The target is an SCP domain-containing protein from Streptomyces.

Target sequence: MTSNDLLATAAQRHSADMASRDYFSHTSPDGTDPGDRITAAGYRWSTYGENIAKGQRTPADVMKSWMDSPGHRANILNCSFKEMGIGKQDSGGGPVWTQKFGAR

Starting nanobody, numbered sequentially along the chain rather than by an antibody scheme: QVQLVESGGGLVQAGGSLRLSCAASGSISSFDGLGWYRQAPGKERELVAAITVARGTTYYADSVKGRFTISRDNAKNTVYLQMNSLKPEDTAVYYCAAQNDRENKIYWGQGTQVTVSS

Co-folded model of the target and the binder:
Amino acid sequence: MTSNDLLATAAQRHSADMASRDYFSHTSPDGTDPGDRITAAGYRWSTYGENIAKGQRTPADVMKSWMDSPGHRANILNCSFKEMGIGKQDSGGGPVWTQKFGAR
Amino acid sequence: QVQLVESGGGLVQAGGSLRLSCAASGSISSFDGLGWYRQAPGKERELVAAITVARGTTYYADSVKGRFTISRDNAKNTVYLQMNSLKPEDTAVYYCAAQNDRENKIYWGQGTQVTVSS
Repeated sequence: MTSNDLLATAAQRHSADMASRDYFSHTSPDGTDPGDRITAAGYRWSTYGENIAKGQRTPADVMKSWMDSPGHRANILNCSFKEMGIGKQDSGGGPVWTQKFGAR
Repeated sequence: QVQLVESGGGLVQAGGSLRLSCAASGSISSFDGLGWYRQAPGKERELVAAITVARGTTYYADSVKGRFTISRDNAKNTVYLQMNSLKPEDTAVYYCAAQNDRENKIYWGQGTQVTVSS
């Protein structure tokens, strides 16, 4: 699985939006879902996935939390995903993280 | 506040099958991920099978691929683990888990014993 700038852009945008509008969800308050966000960033996908987290301070901490969680781990270990991007936004309640997965 | 209760464990001979059930006190479609873990005596708890609620992405540990299947019935708020071609190495306590991203919390069941005799 390799890094992709378009997925990272979409991930950063979602983390920033969650922090800015004070919500924590895969779906934004206006109904936008993870697929819509990577499409808007210019990523053409055949499949996608998303992990989110809030409060962990370091990449190592967030990865541990995701790997300890059944759905998050399923996304990380899914061999159909070829590309990934991560975003992080500081907020009053701690950092907000988004991990985006995809294949074209 | 959400409770998970496993059932379907027991003693079975090698080569046999069992289906584990995990009944939730609330809607399983409101979770973000569902999974089955197991822990054998003296070993660390391991994720055996998982499914994401939104996209249906599945994961299986290498030791169970092709033999175990995770599934769910949203109308019954129940998660299943179908275990076929059981081996003595599958002997463990099996736990249901449900992931809630909004609460940043994983709900756990109390576990059900599976014992596979040779």

All structures and binding outcomes here were predicted by a model, and none was measured in an experiment.

The first round made the replacement G33S in CDR1 of the nanobody, where glycine lay just within reach of target P70 and G71. By the model, the variant was much less likely to bind than the starting design, which remained the reference for comparison. It could not be placed reliably on the target. Glycine has no side chain and permits unusual backbone angles, so serine may have crowded the interface or strained the loop.

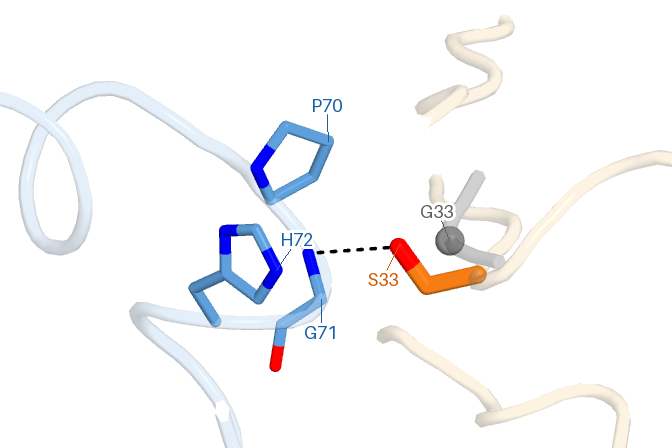
G33S beside target P70, G71 and H72, with the old side chain in gray, the new one in orange and target residues in blue. Throughout, dashed lines are the polar contacts of just the one model drawn; the text follows the consensus of the predictions, so the two can differ.

The second round tested R55F in CDR2. The arginine had rested against Y48, on a target strand, and formed a hydrogen bond with it. The model judged the variant less likely to bind, and it was set aside. Phenylalanine touched target H26, P34, Y48 and E50, but its ring could not supply the hydrogen bond. The broader contact apparently did not make up for that loss.

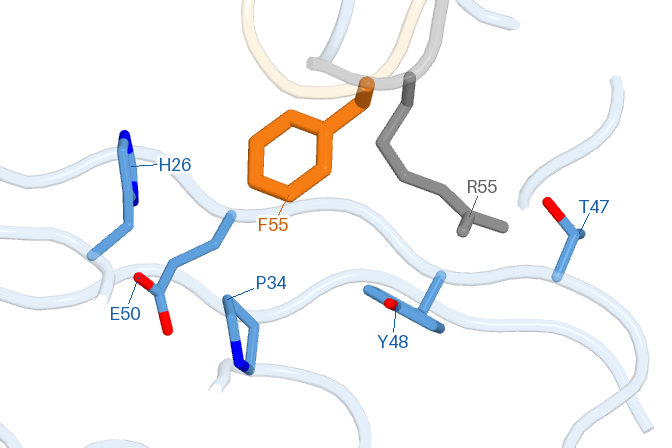
R55F with target H26, P34, T47, Y48 and E50.

Next came N100S in CDR3, at an asparagine with no persistent contact with the target. This variant was more likely to bind, by the model, and became the reference. Serine made no lasting contact either, but nanobody T57 now met target A74, and nanobody D101 met target I52. The benefit was probably indirect, with the smaller side chain perhaps letting the loop settle differently.

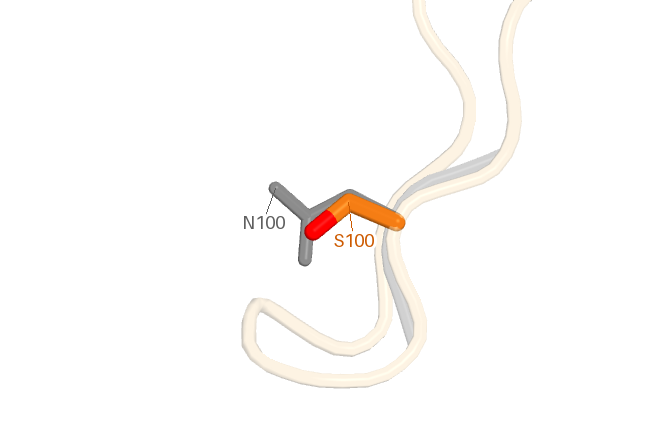
N100S, with no target residue near enough to be drawn.

Round four applied G33R to the new reference, whose glycine still only grazed target P70 and G71. Binding became far less likely in the prediction, and the replacement was dropped. The model found no dependable arrangement for the pair. A long, charged side chain presumably had no room so close to the target helix.

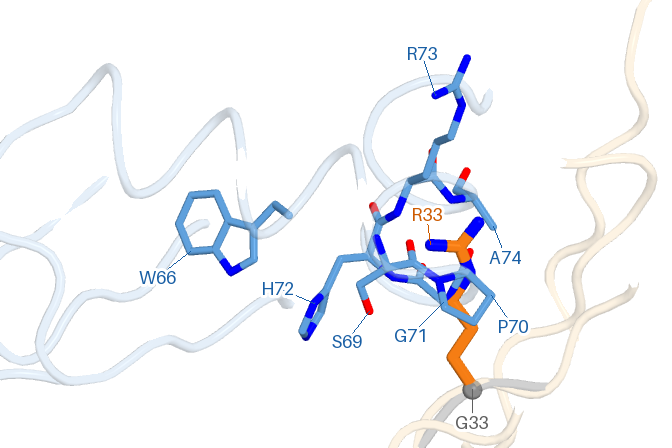
G33R laid onto the earlier design's pose, with target W66, S69, P70, G71, H72, R73 and A74.

In round five, A97P replaced an alanine at the base of CDR3 that had only marginal contact with target P70. The model rated the variant less likely to bind, so alanine stayed. The new proline lay against P70, but the nanobody shifted on the target. Its Y37 gained a hydrogen bond to the backbone of target M67 and a contact with R73, its T52 moved from target G71 to N75, and its T57 lost target A74 and N78. Proline's rigid backbone may have bought a local contact at the expense of the fit of CDR2.

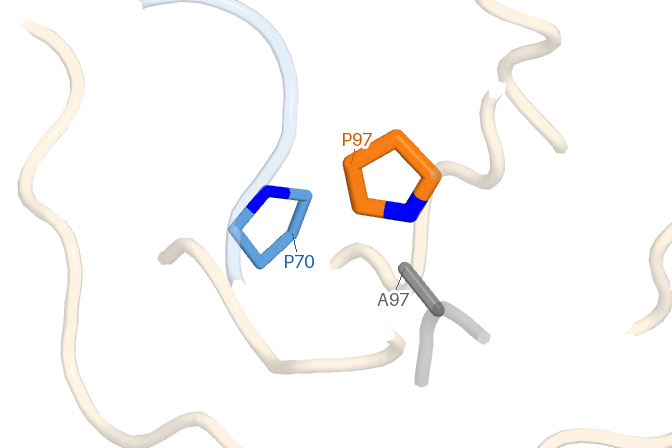
A97P next to target P70.

Round six tried R55K, exchanging the arginine that hydrogen-bonded to target Y48 for another positively charged residue. By the model, this design was less likely to bind than the reference, and it was not kept. Lysine still lay along Y48 but formed no hydrogen bond with it. Charge alone therefore seemed insufficient, and the reach and geometry of arginine's guanidinium group probably mattered.

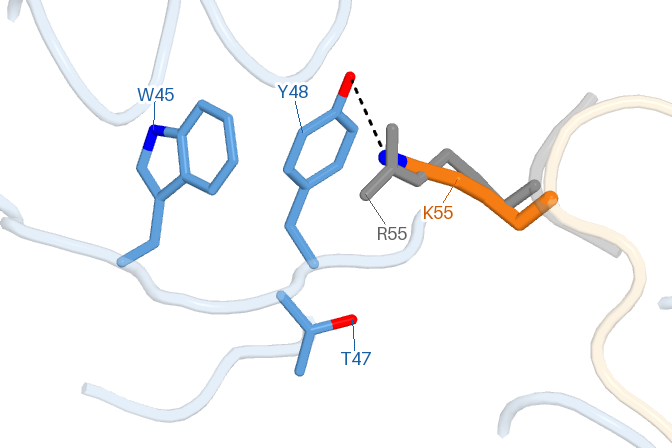
R55K near target W45, T47 and Y48.

The seventh round introduced R102F in CDR3, where arginine brushed F24 in a target loop. The predicted likelihood of binding was essentially unchanged, and the reference stood. Phenylalanine made the same faint contact. Aromatic rings can stack favorably, but these appeared too loosely associated to gain from it.

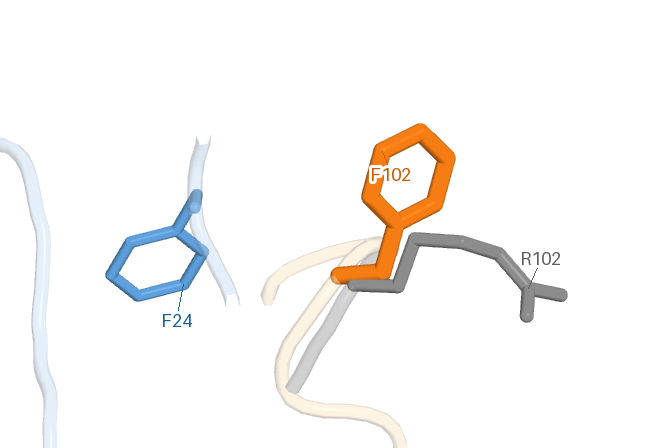
R102F and target F24.

Round eight made Q99K in CDR3. The glutamine had nestled against target P70, G71 and H72, with hydrogen bonds to S69 and H72 and to the backbone of G71 and H72. The variant was much less likely to bind, according to the model, and was discarded. No trustworthy pose emerged. A glutamine amide both donates and accepts hydrogen bonds, whereas the charged amine of lysine only donates, so lysine probably could not reproduce this network.

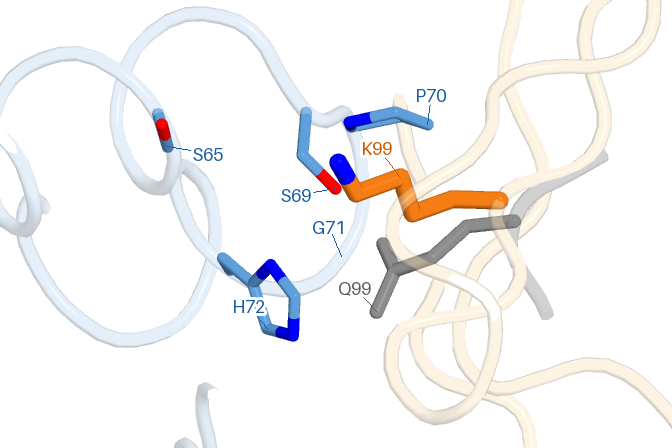
Q99K laid onto the earlier design's pose, with target S65, S69, P70, G71 and H72.

Y59L followed in round nine, changing a CDR2 tyrosine that leaned on A74 and L77 of the target helix. The model found this design more likely to bind, and it became the reference, now carrying N100S and Y59L. Leucine kept those contacts and added target R73. Elsewhere, nanobody Y37 lost its hydrogen bond to the backbone of target D68, and nanobody L47 lost touch with target P70. A compact hydrophobic side chain may have suited the surface formed by A74, L77 and the nonpolar stem of R73 well enough to outweigh these losses.

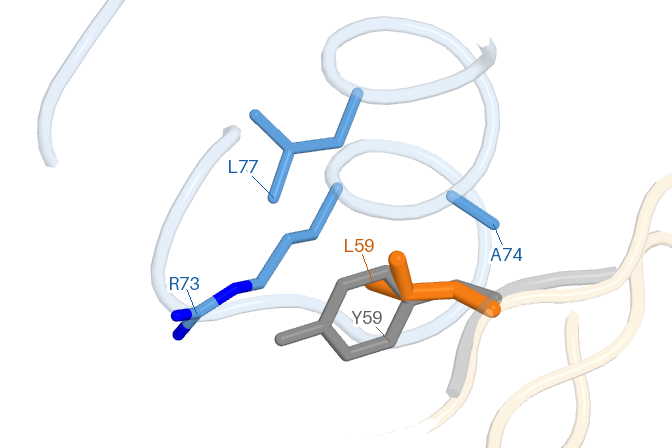
Y59L against target R73, A74 and L77.

The tenth round tested G33L, at a glycine that now skimmed only target G71. In the model's estimate the variant was far less likely to bind, and glycine was retained. Its position on the target was left unresolved. Since nonpolar leucine had behaved like serine and arginine, the obstacle seemed to be space or backbone shape rather than polarity.

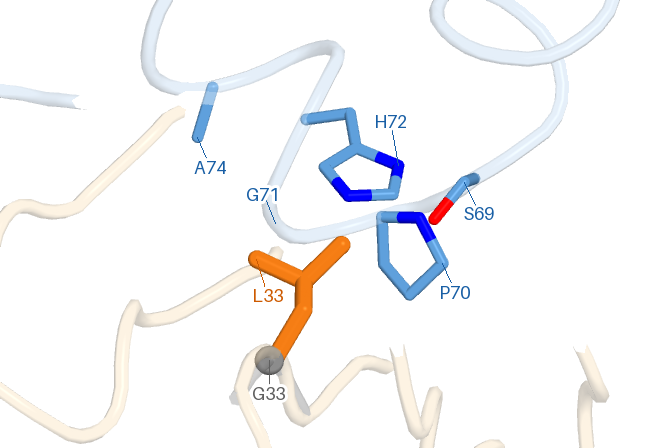
G33L laid onto the earlier design's pose, with target S69, P70, G71, H72 and A74.

Round eleven brought I106Y to CDR3, where isoleucine sat against target S69. Predicted binding became much less likely, and the reference was unchanged. Tyrosine kept the contact and even added a hydrogen bond to S69, so the contacts did not explain the result. One possibility was that the large ring disturbed CDR3 near nanobody Q99, which also engaged S69.

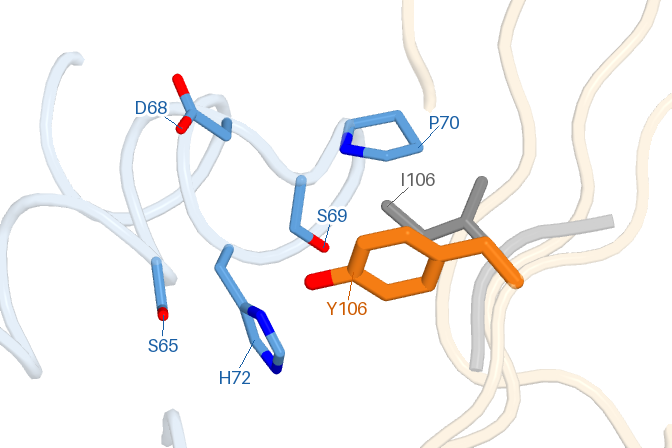
I106Y with target S65, D68, S69, P70 and H72.

In round twelve the replacement was D101M. This CDR3 aspartate had formed hydrogen bonds with target H26 and H72 while touching I52. The model scored the variant as far less likely to bind, and it went no further. The complex could not be modelled with any certainty. Methionine might have suited the nonpolar I52, but it lacked the carboxylate that had bridged the histidines, which was the likely cost.

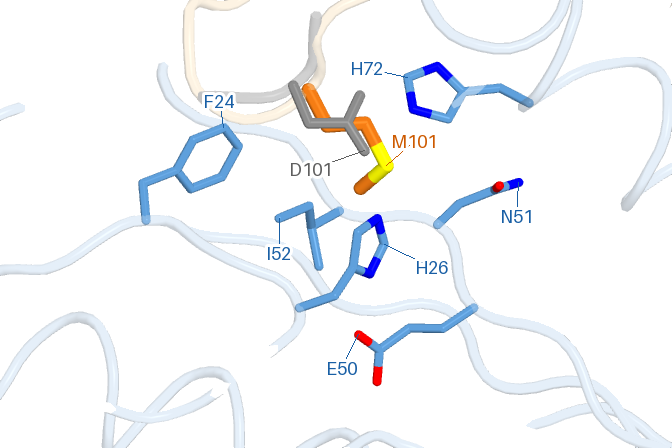
D101M laid onto the earlier design's pose, with target F24, H26, E50, N51, I52 and H72.

The thirteenth round examined R55H, at the CDR2 arginine that lay on target Y48 and hydrogen-bonded to it. This design was much less likely to bind, by the model, so arginine remained. Histidine touched Y48 without the hydrogen bond. Nanobody T57 also lost target A74, although nanobody Y37 regained its bond to the backbone of target D68. Phenylalanine, lysine and histidine had all given up the hydrogen bond to Y48, which suggested a shared cause, though it did not explain why histidine fared worst.

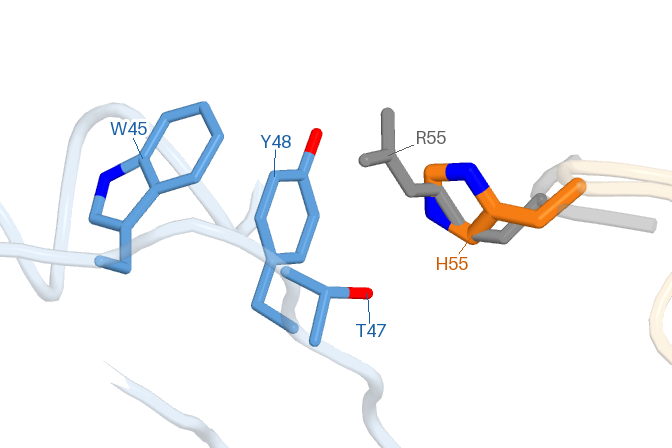
R55H near target W45, T47 and Y48.

Round fourteen put a small polar residue, through D101S, in place of the aspartate that linked target H26 and H72 and touched I52. The prediction made binding far less likely, and the replacement was rejected. The model gave no reliable placement. Serine can form hydrogen bonds, but it is shorter than aspartate and uncharged. Taken with the methionine result, this pointed to a need for the carboxylate itself.

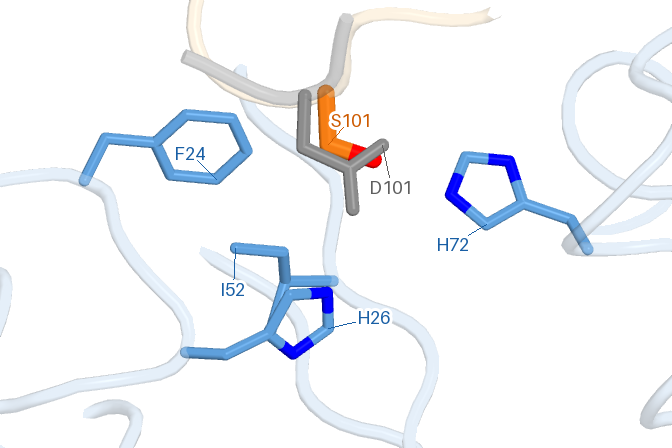
D101S laid onto the earlier design's pose, with target F24, H26, I52 and H72.

R102K was the subject of round fifteen, at the arginine in glancing contact with target F24. By the model, the variant was about as likely to bind as the reference, which was kept. Lysine likewise made only slight contact with F24. With aromatic and basic side chains giving similar results, this position probably contributed little to the interface.

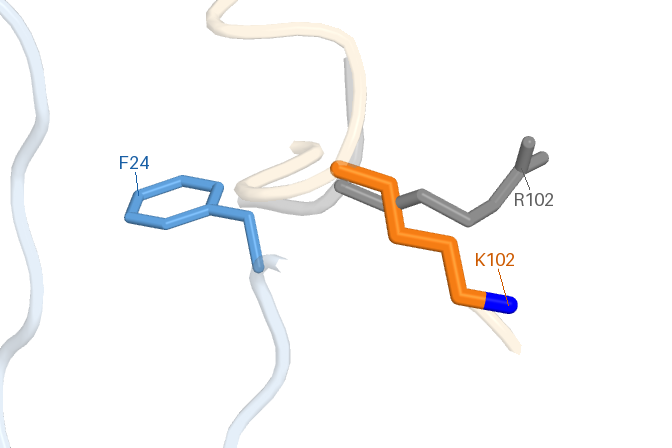
R102K and target F24.

The sixteenth round made Q99V. In the reference, glutamine touched target P70 and H72 and hydrogen-bonded to S69, H72 and the backbone of G71 and H72. The model considered the variant much less likely to bind, and glutamine stayed. No well-defined complex was predicted. Valine's short, nonpolar side chain could form none of those bonds, and, like lysine, it probably left polar groups at the start of the target helix without a suitable partner.

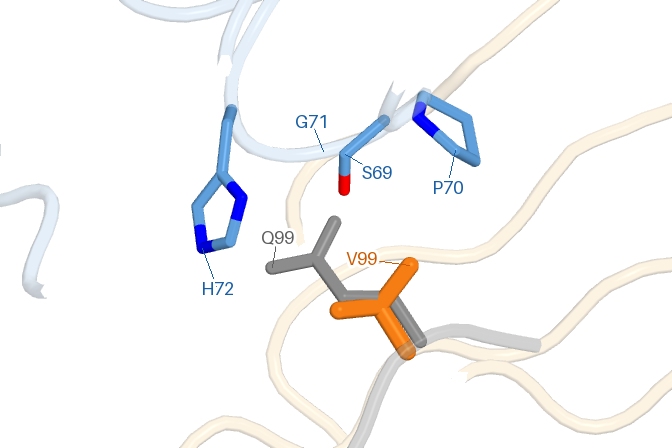
Q99V with target S69, P70, G71 and H72.

Round seventeen tried G33D at the CDR1 glycine bordering target G71. Binding was far less likely, by the model, and the reference held. Here too the nanobody had no dependable position. Small polar, basic, hydrophobic and acidic side chains had now given the same result, so the value of glycine probably lay in its minimal size or its backbone freedom.

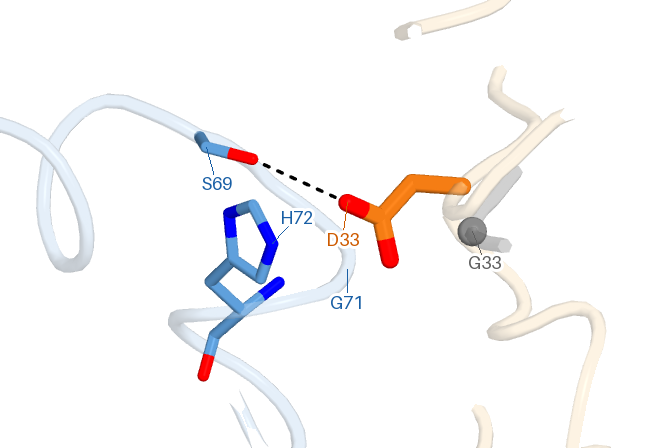
G33D laid onto the earlier design's pose, with target S69, G71 and H72.

In round eighteen, N104Q lengthened a CDR3 asparagine that only just reached K54 on a target strand. The variant was more likely to bind, by the model, and became the reference. Glutamine settled against both K54 and F24 of the target. Its extra methylene group plausibly closed a gap while preserving the amide chemistry.

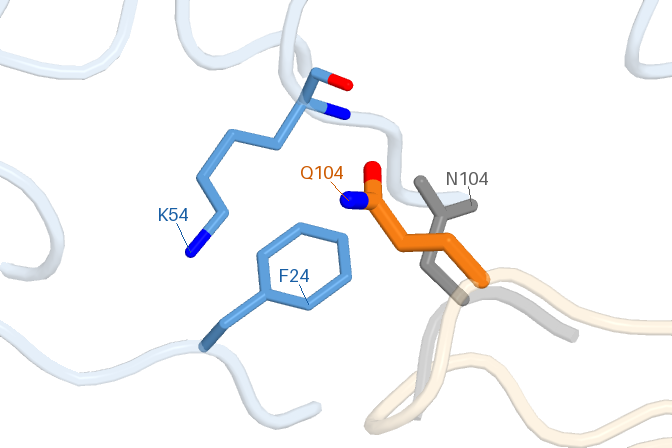
N104Q with target F24 and K54.

This design, carrying Y59L, N100S and N104Q, was the best overall. By the model, it was far more likely to bind than the starting nanobody, and its interface was predicted with confidence.

Final sequence: QVQLVESGGGLVQAGGSLRLSCAASGSISSFDGLGWYRQAPGKERELVAAITVARGTTLYADSVKGRFTISRDNAKNTVYLQMNSLKPEDTAVYYCAAQSDREQKIYWGQGTQVTVSS

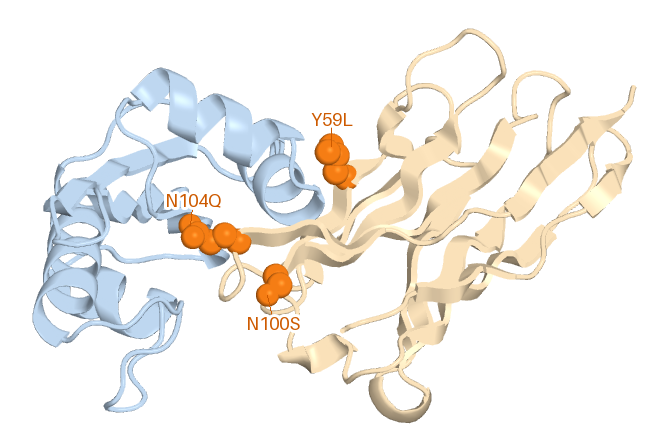
The whole final complex, with the target in pale blue, the nanobody in pale orange and the side chains that differ from the start as orange spheres.

For this target, the predictions favored a binder anchored by closely matched polar side chains. Nanobody Q99 supplied an amide to target S69, G71 and H72, D101 placed a carboxylate between target H26 and H72, and R55 reached target Y48 with a hydrogen bond. Every replacement tried at these positions lowered the predicted likelihood of binding, as did every side chain introduced at nanobody G33, beside the target helix.

Around these anchors, the predictions favored leucine at nanobody position 59 against target R73, A74 and L77, glutamine at 104 to reach target F24 and K54, and serine at 100, which seemed to act indirectly. Isoleucine at 106 was preferred against target S69, while position 102 tolerated both alternatives tried. Nanobody Y37, L47, A50, T52 and T57 completed the contact with the target from P70 to N78, but their preferences were untested.

The changes to avoid, by the model, were adding a side chain at nanobody position 33, placing proline at 97 or tyrosine at 106, and trading an anchoring hydrogen bond for broader contact or a similar charge. An added contact was no guarantee of improvement, and the favored replacements all left the polar anchors intact.